# Designing a minibinder for a Streptomyces DUF6415 protein

The target is a DUF6415 family natural product biosynthesis protein from Streptomyces, or possibly one domain of it. Its site is mostly helical, with an adjoining loop, and mixes hydrophobic and charged side chains.

Target sequence: MRCSAQKWTGPDTLTEGDYEQIAVLLSGHSRAVASEVRRRAGQLPKGSGPKALADVVLREAEGRLSTPLEGTVRCVRTVARLVRALYERLVAWGPRRARDPG

Starting binder, 86 residues: MSAEEEFELMKKLGLKIINARAKAKGISEKEKEKEKKEFEKEIDELFKEFLASKDGSKSLIKAPKQFLSLVDALLEIEDLLDLASA

Every structure and outcome here is computed, with nothing measured in a laboratory. Each step makes substitutions in the parent sequence, the best binder up to that point.

## Step 1: K23N/P64L

Q: Is the K23N/P64L variant a weaker or stronger predicted partner for the target?

A: Apparently neither, so the parent sequence stays. In binder helix 1, N23 gives up lysine's salt bridge with target D12. In helix 3, L64 keeps proline's contact with target H29 and adds Y87. The changes may offset each other, or both may matter little.

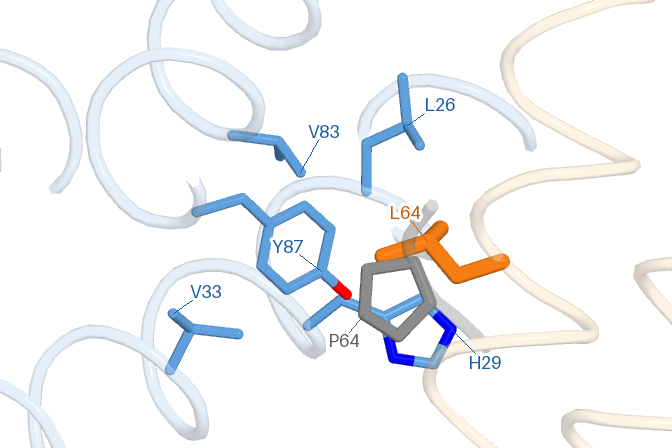
P64L near target H29 and Y87, with the old side chain gray, the new one orange and target residues blue. The close-ups each come from a single predicted structure, whose polar contacts are dashed; only those that persist from model to model count as bonds in the text.

## Step 2: D72E/E78I

Q: Does D72E/E78I reduce the binder's predicted affinity?

A: Yes, it reduces it, and the pair is dropped. The binder shifts, and helix 3 loses two polar links: position 72's salt bridge with target R84 and position 78's hydrogen bond to target Y19. Isoleucine's packing against target V73, V76 and R77 seems not to compensate.

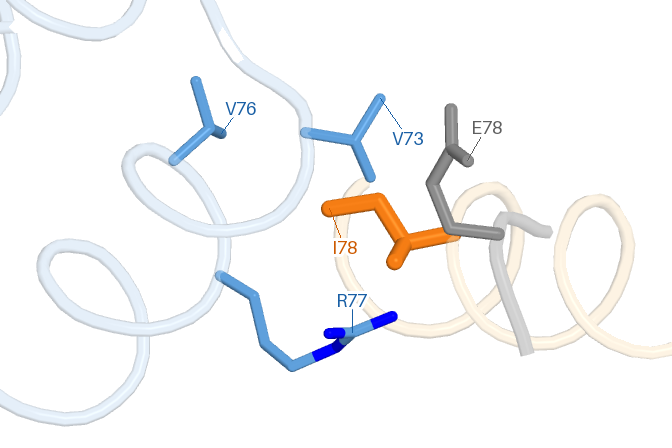
E78I beside target V73, V76 and R77, with the old binder laid onto the new pose.

## Step 3: E6R/F67M

Q: Can E6R/F67M be regarded as beneficial for modelled engagement of the target?

A: No, it is detrimental and is not kept. In binder helix 1, R6 touches target L25 as glutamate did. In helix 3, F67 lies against target I22, L25, L26 and H29, but methionine misses L26. A flexible chain may fill this patch less well than a ring.

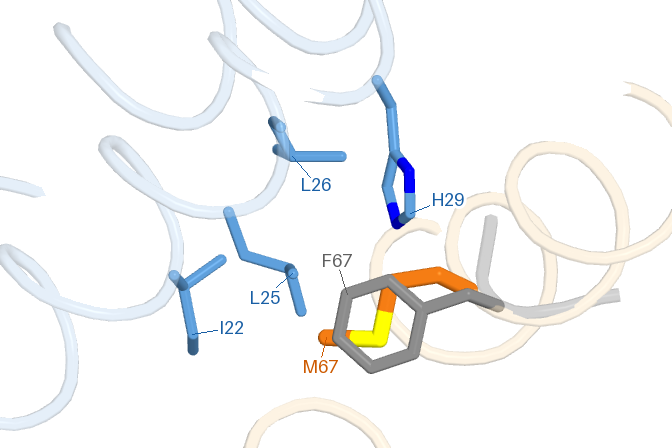
F67M among target I22, L25, L26 and H29.

## Step 4: L68D/E78Y

Q: If we swap in L68D/E78Y, is the binder expected to hold on any differently?

A: Yes, it loses hold badly, and the parent sequence stands. No reliable pose emerges. In the parent, binder L68 touches target A80 and binder E78 hydrogen-bonds to target Y19. Burying aspartate's charge in leucine's place is plausibly costly, though the effects cannot be separated here.

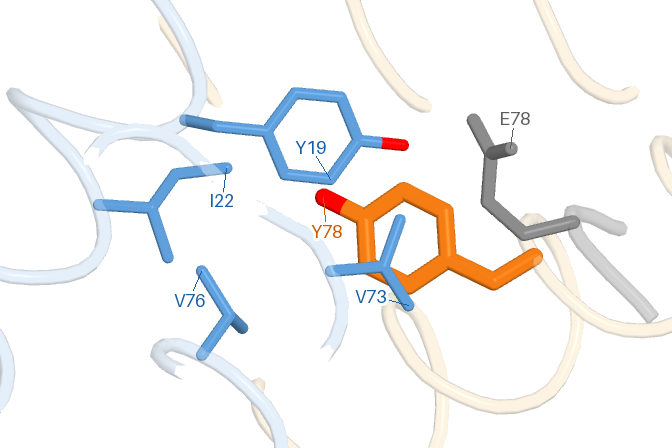
E78Y near target Y19, I22, V73 and V76, with the variant laid onto the earlier design's pose.

## Step 5: F67Q/L68V

Q: Is predicted binding lost with F67Q/L68V?

A: Yes, it declines sharply, so neither substitution stays. The model cannot place this variant with confidence. Polar glutamine replaces the ring beside target L25 and L26, and a shorter valine replaces the leucine at target A80, probably thinning the hydrophobic center of the interface.

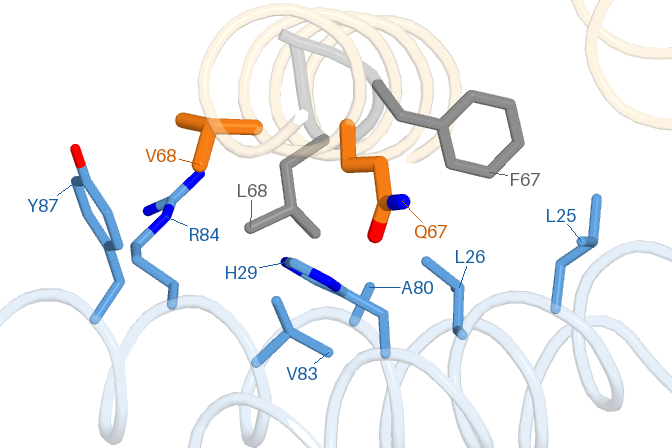
F67Q/L68V with target L25, L26, H29, A80, V83, R84 and Y87.

## Step 6: S69N/D72E

Q: Does S69N/D72E make a weaker or stronger partner in the model?

A: Stronger, it appears, and this becomes the parent sequence. In binder helix 3, N69 hydrogen-bonds to target R84, where serine had no lasting contact, and E72 keeps the salt bridge with that arginine. The backbone at binder I61 and K65 also gains hydrogen bonds to target Y87. D72E fared worse alongside E78I, so its value may depend on its company.

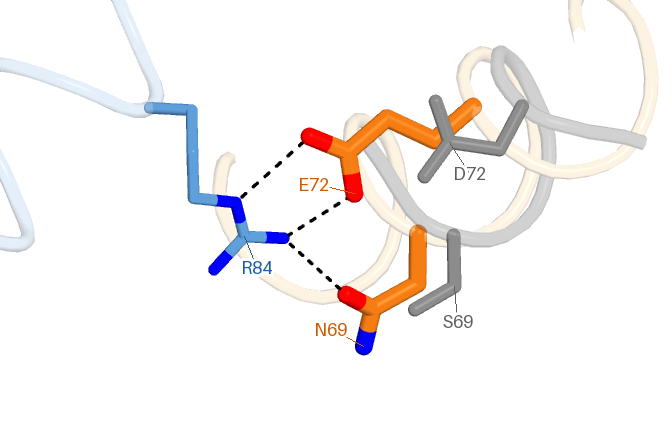
S69N/D72E beside target R84.

## Step 7: V71I/E72N

Q: Does V71I/E72N lower the computed affinity?

A: Yes, greatly, and it is discarded. The binder shifts, and helix 3 position 71 moves from target I22 to A80 and V83. Neutral N72 offers target R84 a hydrogen bond in place of a salt bridge. Added bulk, lost charge or both could be responsible.

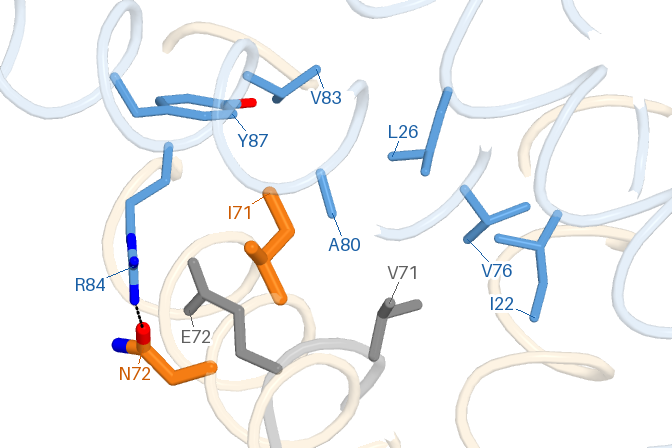
V71I/E72N with target I22, L26, A80, V83 and R84.

## Step 8: F67M/E72R

Q: Is F67M/E72R beneficial for predicted engagement?

A: No, it is highly detrimental, and the parent sequence is unchanged. Binder M67 misses target I22 and L26. Binder R72 loses the salt bridge with target R84, whose positive charge presumably repels it. Both backbone hydrogen bonds to target Y87 also disappear.

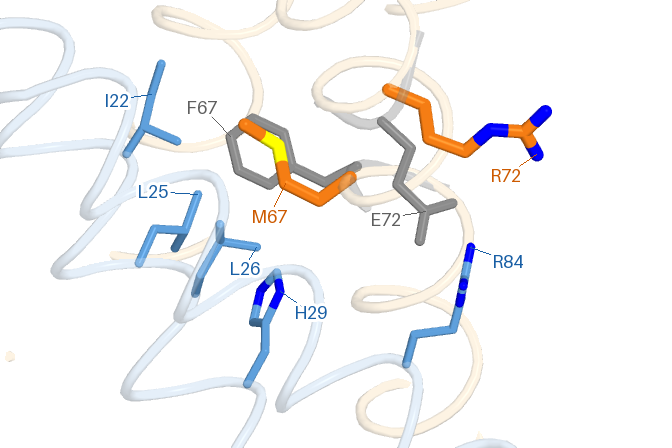
F67M/E72R with target I22, L25, L26, H29 and R84.

## Step 9: P64Q/K65E

Q: With P64Q/K65E swapped in, does the modelled hold on the target change?

A: Not really; it is much as before, and the pair is left out. Binder Q64 still touches target H29. Binder E65 keeps lysine's contacts with target Y87 and adds a salt bridge with R84. The contacts do not explain why that brings no gain.

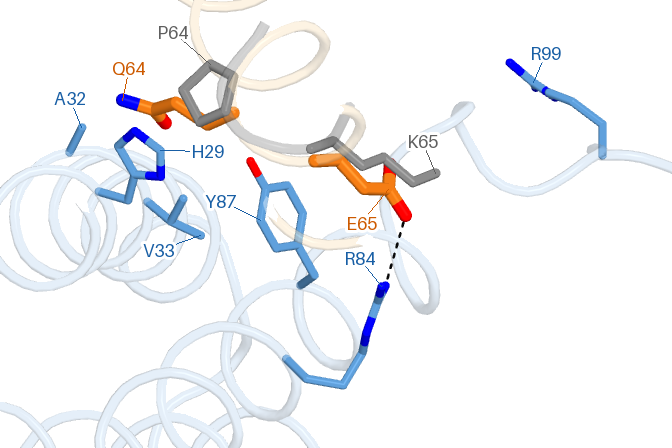
P64Q/K65E near target H29, R84 and Y87.

## Step 10: L13V/F67M

Q: Is binding expected to be lost with L13V/F67M?

A: Yes, it falls steeply, and the variant is set aside. In binder helix 1, V13 keeps target I22 but trades D18 and Q21 for L25. Binder M67 retains only target H29. Reshaping two side chains over the same hydrophobic patch likely loosens the fit.

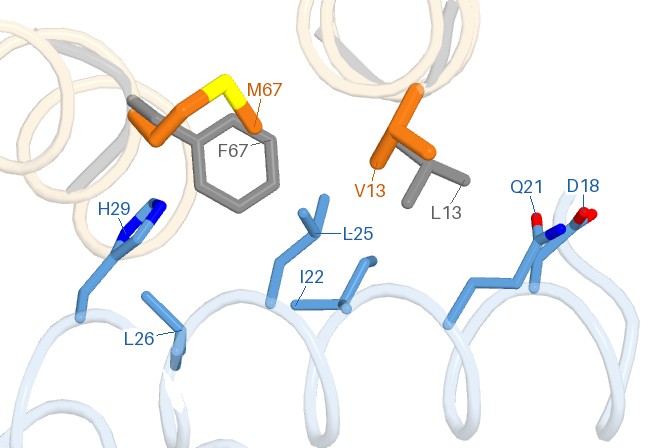
L13V/F67M with target D18, Q21, I22, L25, L26 and H29.

## Step 11: K16I/I61H

Q: Is the K16I/I61H variant predicted to be a weaker or stronger partner?

A: Much weaker, it appears, so it goes no further. No dependable pose is found. Isoleucine cannot reproduce binder K16's salt bridge with target D18, and histidine is more polar than binder I61, which rests against target E36 and Y87. Either change could unsettle the complex.

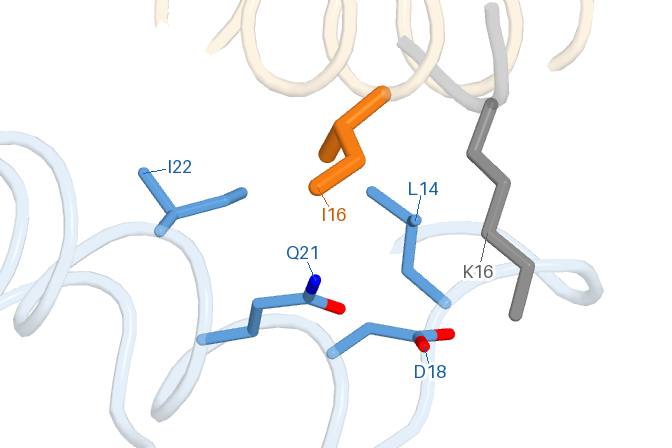
K16I near target L14, D18, Q21 and I22.

## Step 12: V71A/E78D

Q: Does V71A/E78D reduce modelled affinity for the target?

A: Yes, it reduces it, and the parent sequence remains. Binder A71 loses valine's contact with target I22 and only grazes L26. Binder D78 preserves both the hydrogen bond to target Y19 and the contact with V73, making lost packing at 71 the likelier cause.

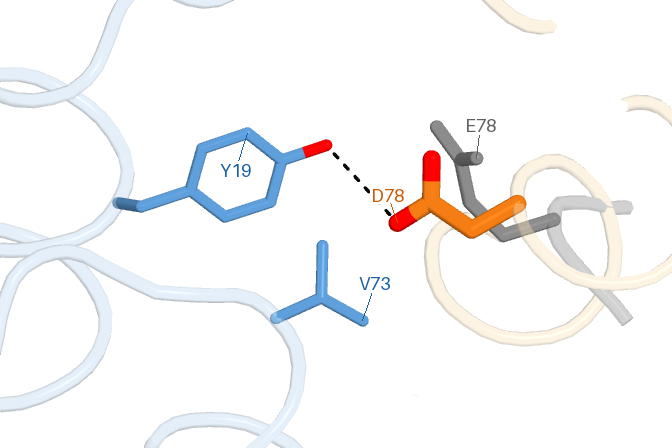
E78D beside target Y19 and V73.

## Step 13: I61L/L70A

Q: Can I61L/L70A be considered beneficial for computed engagement?

A: Yes, it is beneficial, and both substitutions join the parent sequence. In helix 3, L61 keeps target E36 and the backbone bond to Y87, while exchanging packing on Y87 for V33. Position 70 has no lasting target contact before or after. Binder K32, in helix 2, gains a salt bridge with target D12. Leucine may fit better at 61, but alanine could act indirectly.

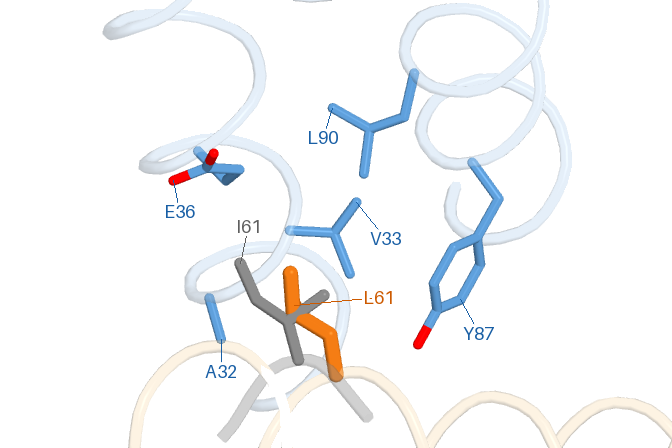
I61L among target A32, V33, E36, Y87 and L90.

## Step 14: P64A/F67Y

Q: If we swap in P64A/F67Y, does the predicted hold differ?

A: Yes, it holds on better, and this is the new parent sequence. Binder A64 still touches target H29. Binder Y67 keeps a ring against target L25, L26 and H29, though it leaves I22, and binder L61 gains target A32. Alanine generally suits helices better than proline, but the contacts do not settle which substitution helps.

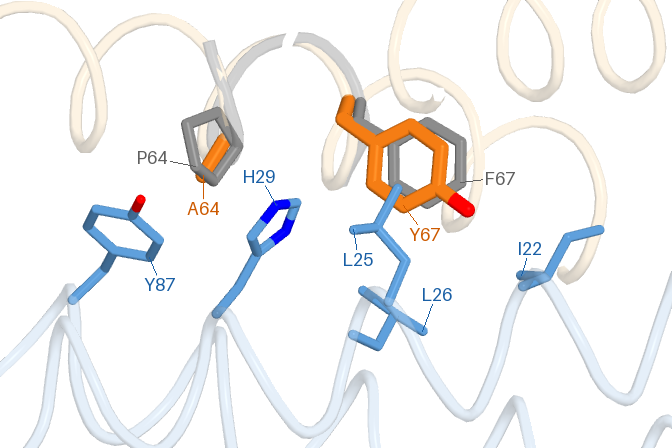
P64A/F67Y with target I22, L25, L26, H29 and Y87.

## Step 15: M10T/L68E

Q: Is modelled binding lost with M10T/L68E?

A: Yes, it declines heavily, so the pair is dropped. In binder helix 1, T10 trades methionine's packing on target L25 and H29 for a hydrogen bond to H29. Binder L68 lies against target A80, V83, R84 and Y87, but glutamate keeps only V83. As in step 4, an acid seems ill suited here.

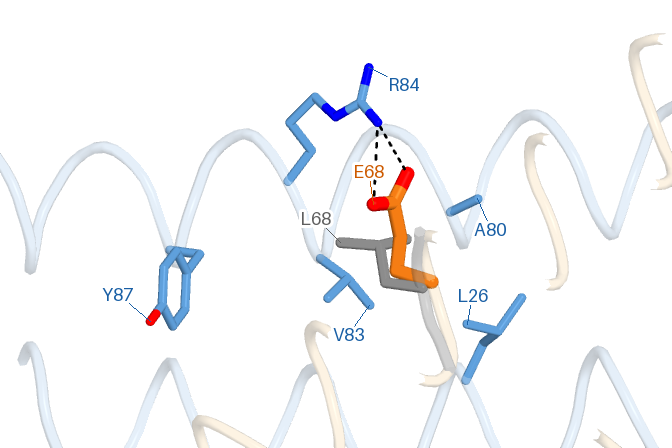
L68E among target L26, A80, V83, R84 and Y87.

## Step 16: K23E/S85M

Q: Is K23E/S85M a weaker or stronger partner by prediction?

A: Apparently neither, and it is not adopted. Binder E23 gives up lysine's contact with target D12 and just brushes P11 and T13. Position 85, near the binder's end, makes no consistent contact either way. Both positions look peripheral.

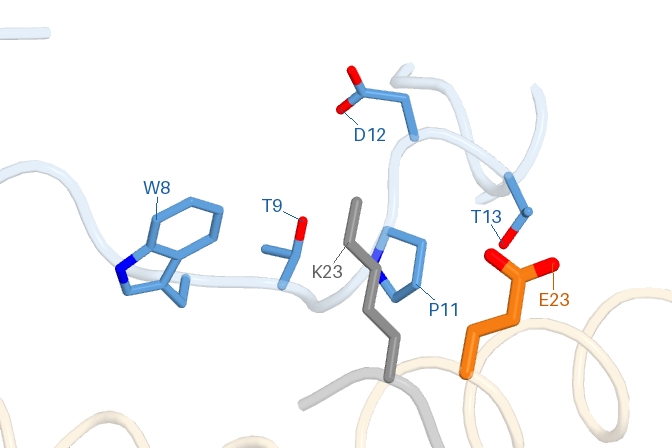
K23E near target W8, T9, P11, D12 and T13.

## Step 17: E6Q/D79E

Q: Does E6Q/D79E cut the expected affinity?

A: No, it leaves it about as is, and the parent sequence stays. Binder Q6 loses glutamate's faint contact with target L25 and H29. In helix 3, E79 only skims target R77, where aspartate forms a salt bridge, suggesting that this bridge contributes little.

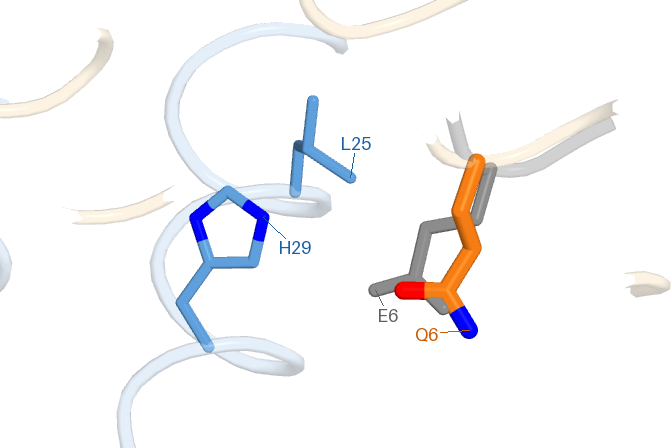
E6Q near target L25 and H29.

## Step 18: A64V/E72D

Q: Can A64V/E72D be regarded as beneficial for predicted engagement?

A: No, it is very detrimental and is discarded. Binder V64 still touches target H29, and D72 still pairs with target R84. However, binder K65 and L68 lose links to target Y87, and binder L61 loses target E36. Branched valine or the shorter acid may disturb how helix 3 sits.

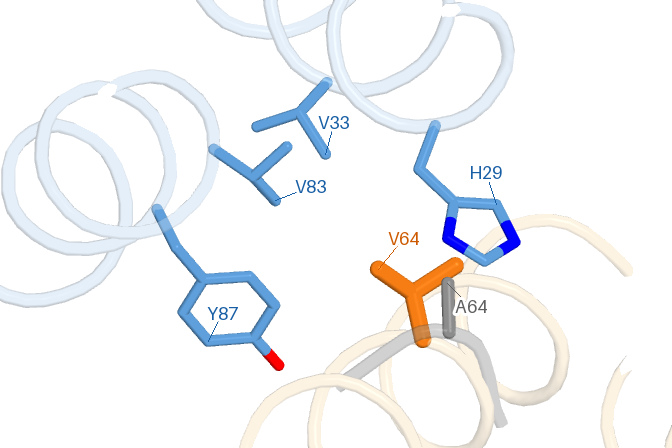
A64V among target H29, V33, V83 and Y87.

## Step 19: I17S/E78Y

Q: With I17S/E78Y swapped in, is the binder modelled to hold on differently?

A: Not really; it is about the same, so the parent sequence stands. In helix 1, S17 loses most of isoleucine's contact with target I22. Binder Y78 keeps the hydrogen bond to target Y19 and adds packing on Y19 and V73. This tolerance points toward L68D as the problem in step 4, although the parent differs.

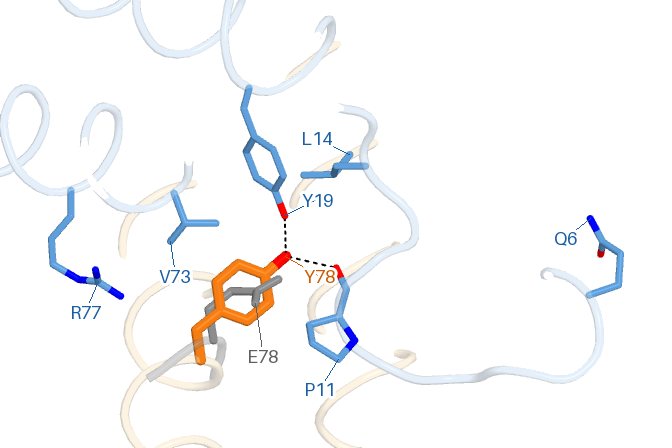
E78Y near target L14, Y19, V73 and R77.

## What this target wants from a binder

The best design comes from step 14 and carries I61L/P64A/F67Y/L68's neighbor S69N/L70A/D72E. Its modelled interface is confident, and it is predicted to bind far better than the starting binder.

Final sequence: MSAEEEFELMKKLGLKIINARAKAKGISEKEKEKEKKEFEKEIDELFKEFLASKDGSKSLLKAAKQYLNAVEALLEIEDLLDLASA

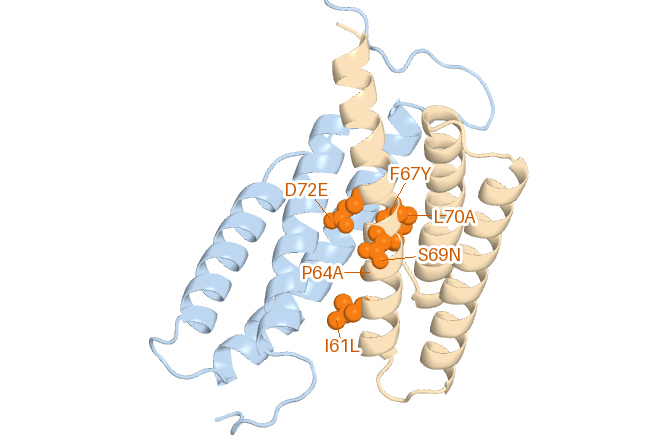
The final complex, with the target pale blue, the binder pale orange and side chains that differ from the start as orange spheres.

Because substitutions come in pairs, lessons about single positions are inferences. The predictions favor a hydrophobic center on binder helix 3: an aromatic ring at 67 against target L25, L26 and H29, leucine at 68 against target A80, V83 and Y87, and valine at 71. Helix 1 supports it with M10 and L13 over the target's L25 region, while binder K16 pairs with target D18.

Around that center, they favor leucine at binder position 61, alanine at 64, and N69 with E72 to hold target R84. Binder position 78 appears to want a hydrogen-bonding partner for target Y19, whereas 6, 23, 79 and 85 look forgiving.

The predictions argue against methionine or glutamine at binder position 67, acids or valine at 68, resizing 71, and removing or reversing the negative charge at 72.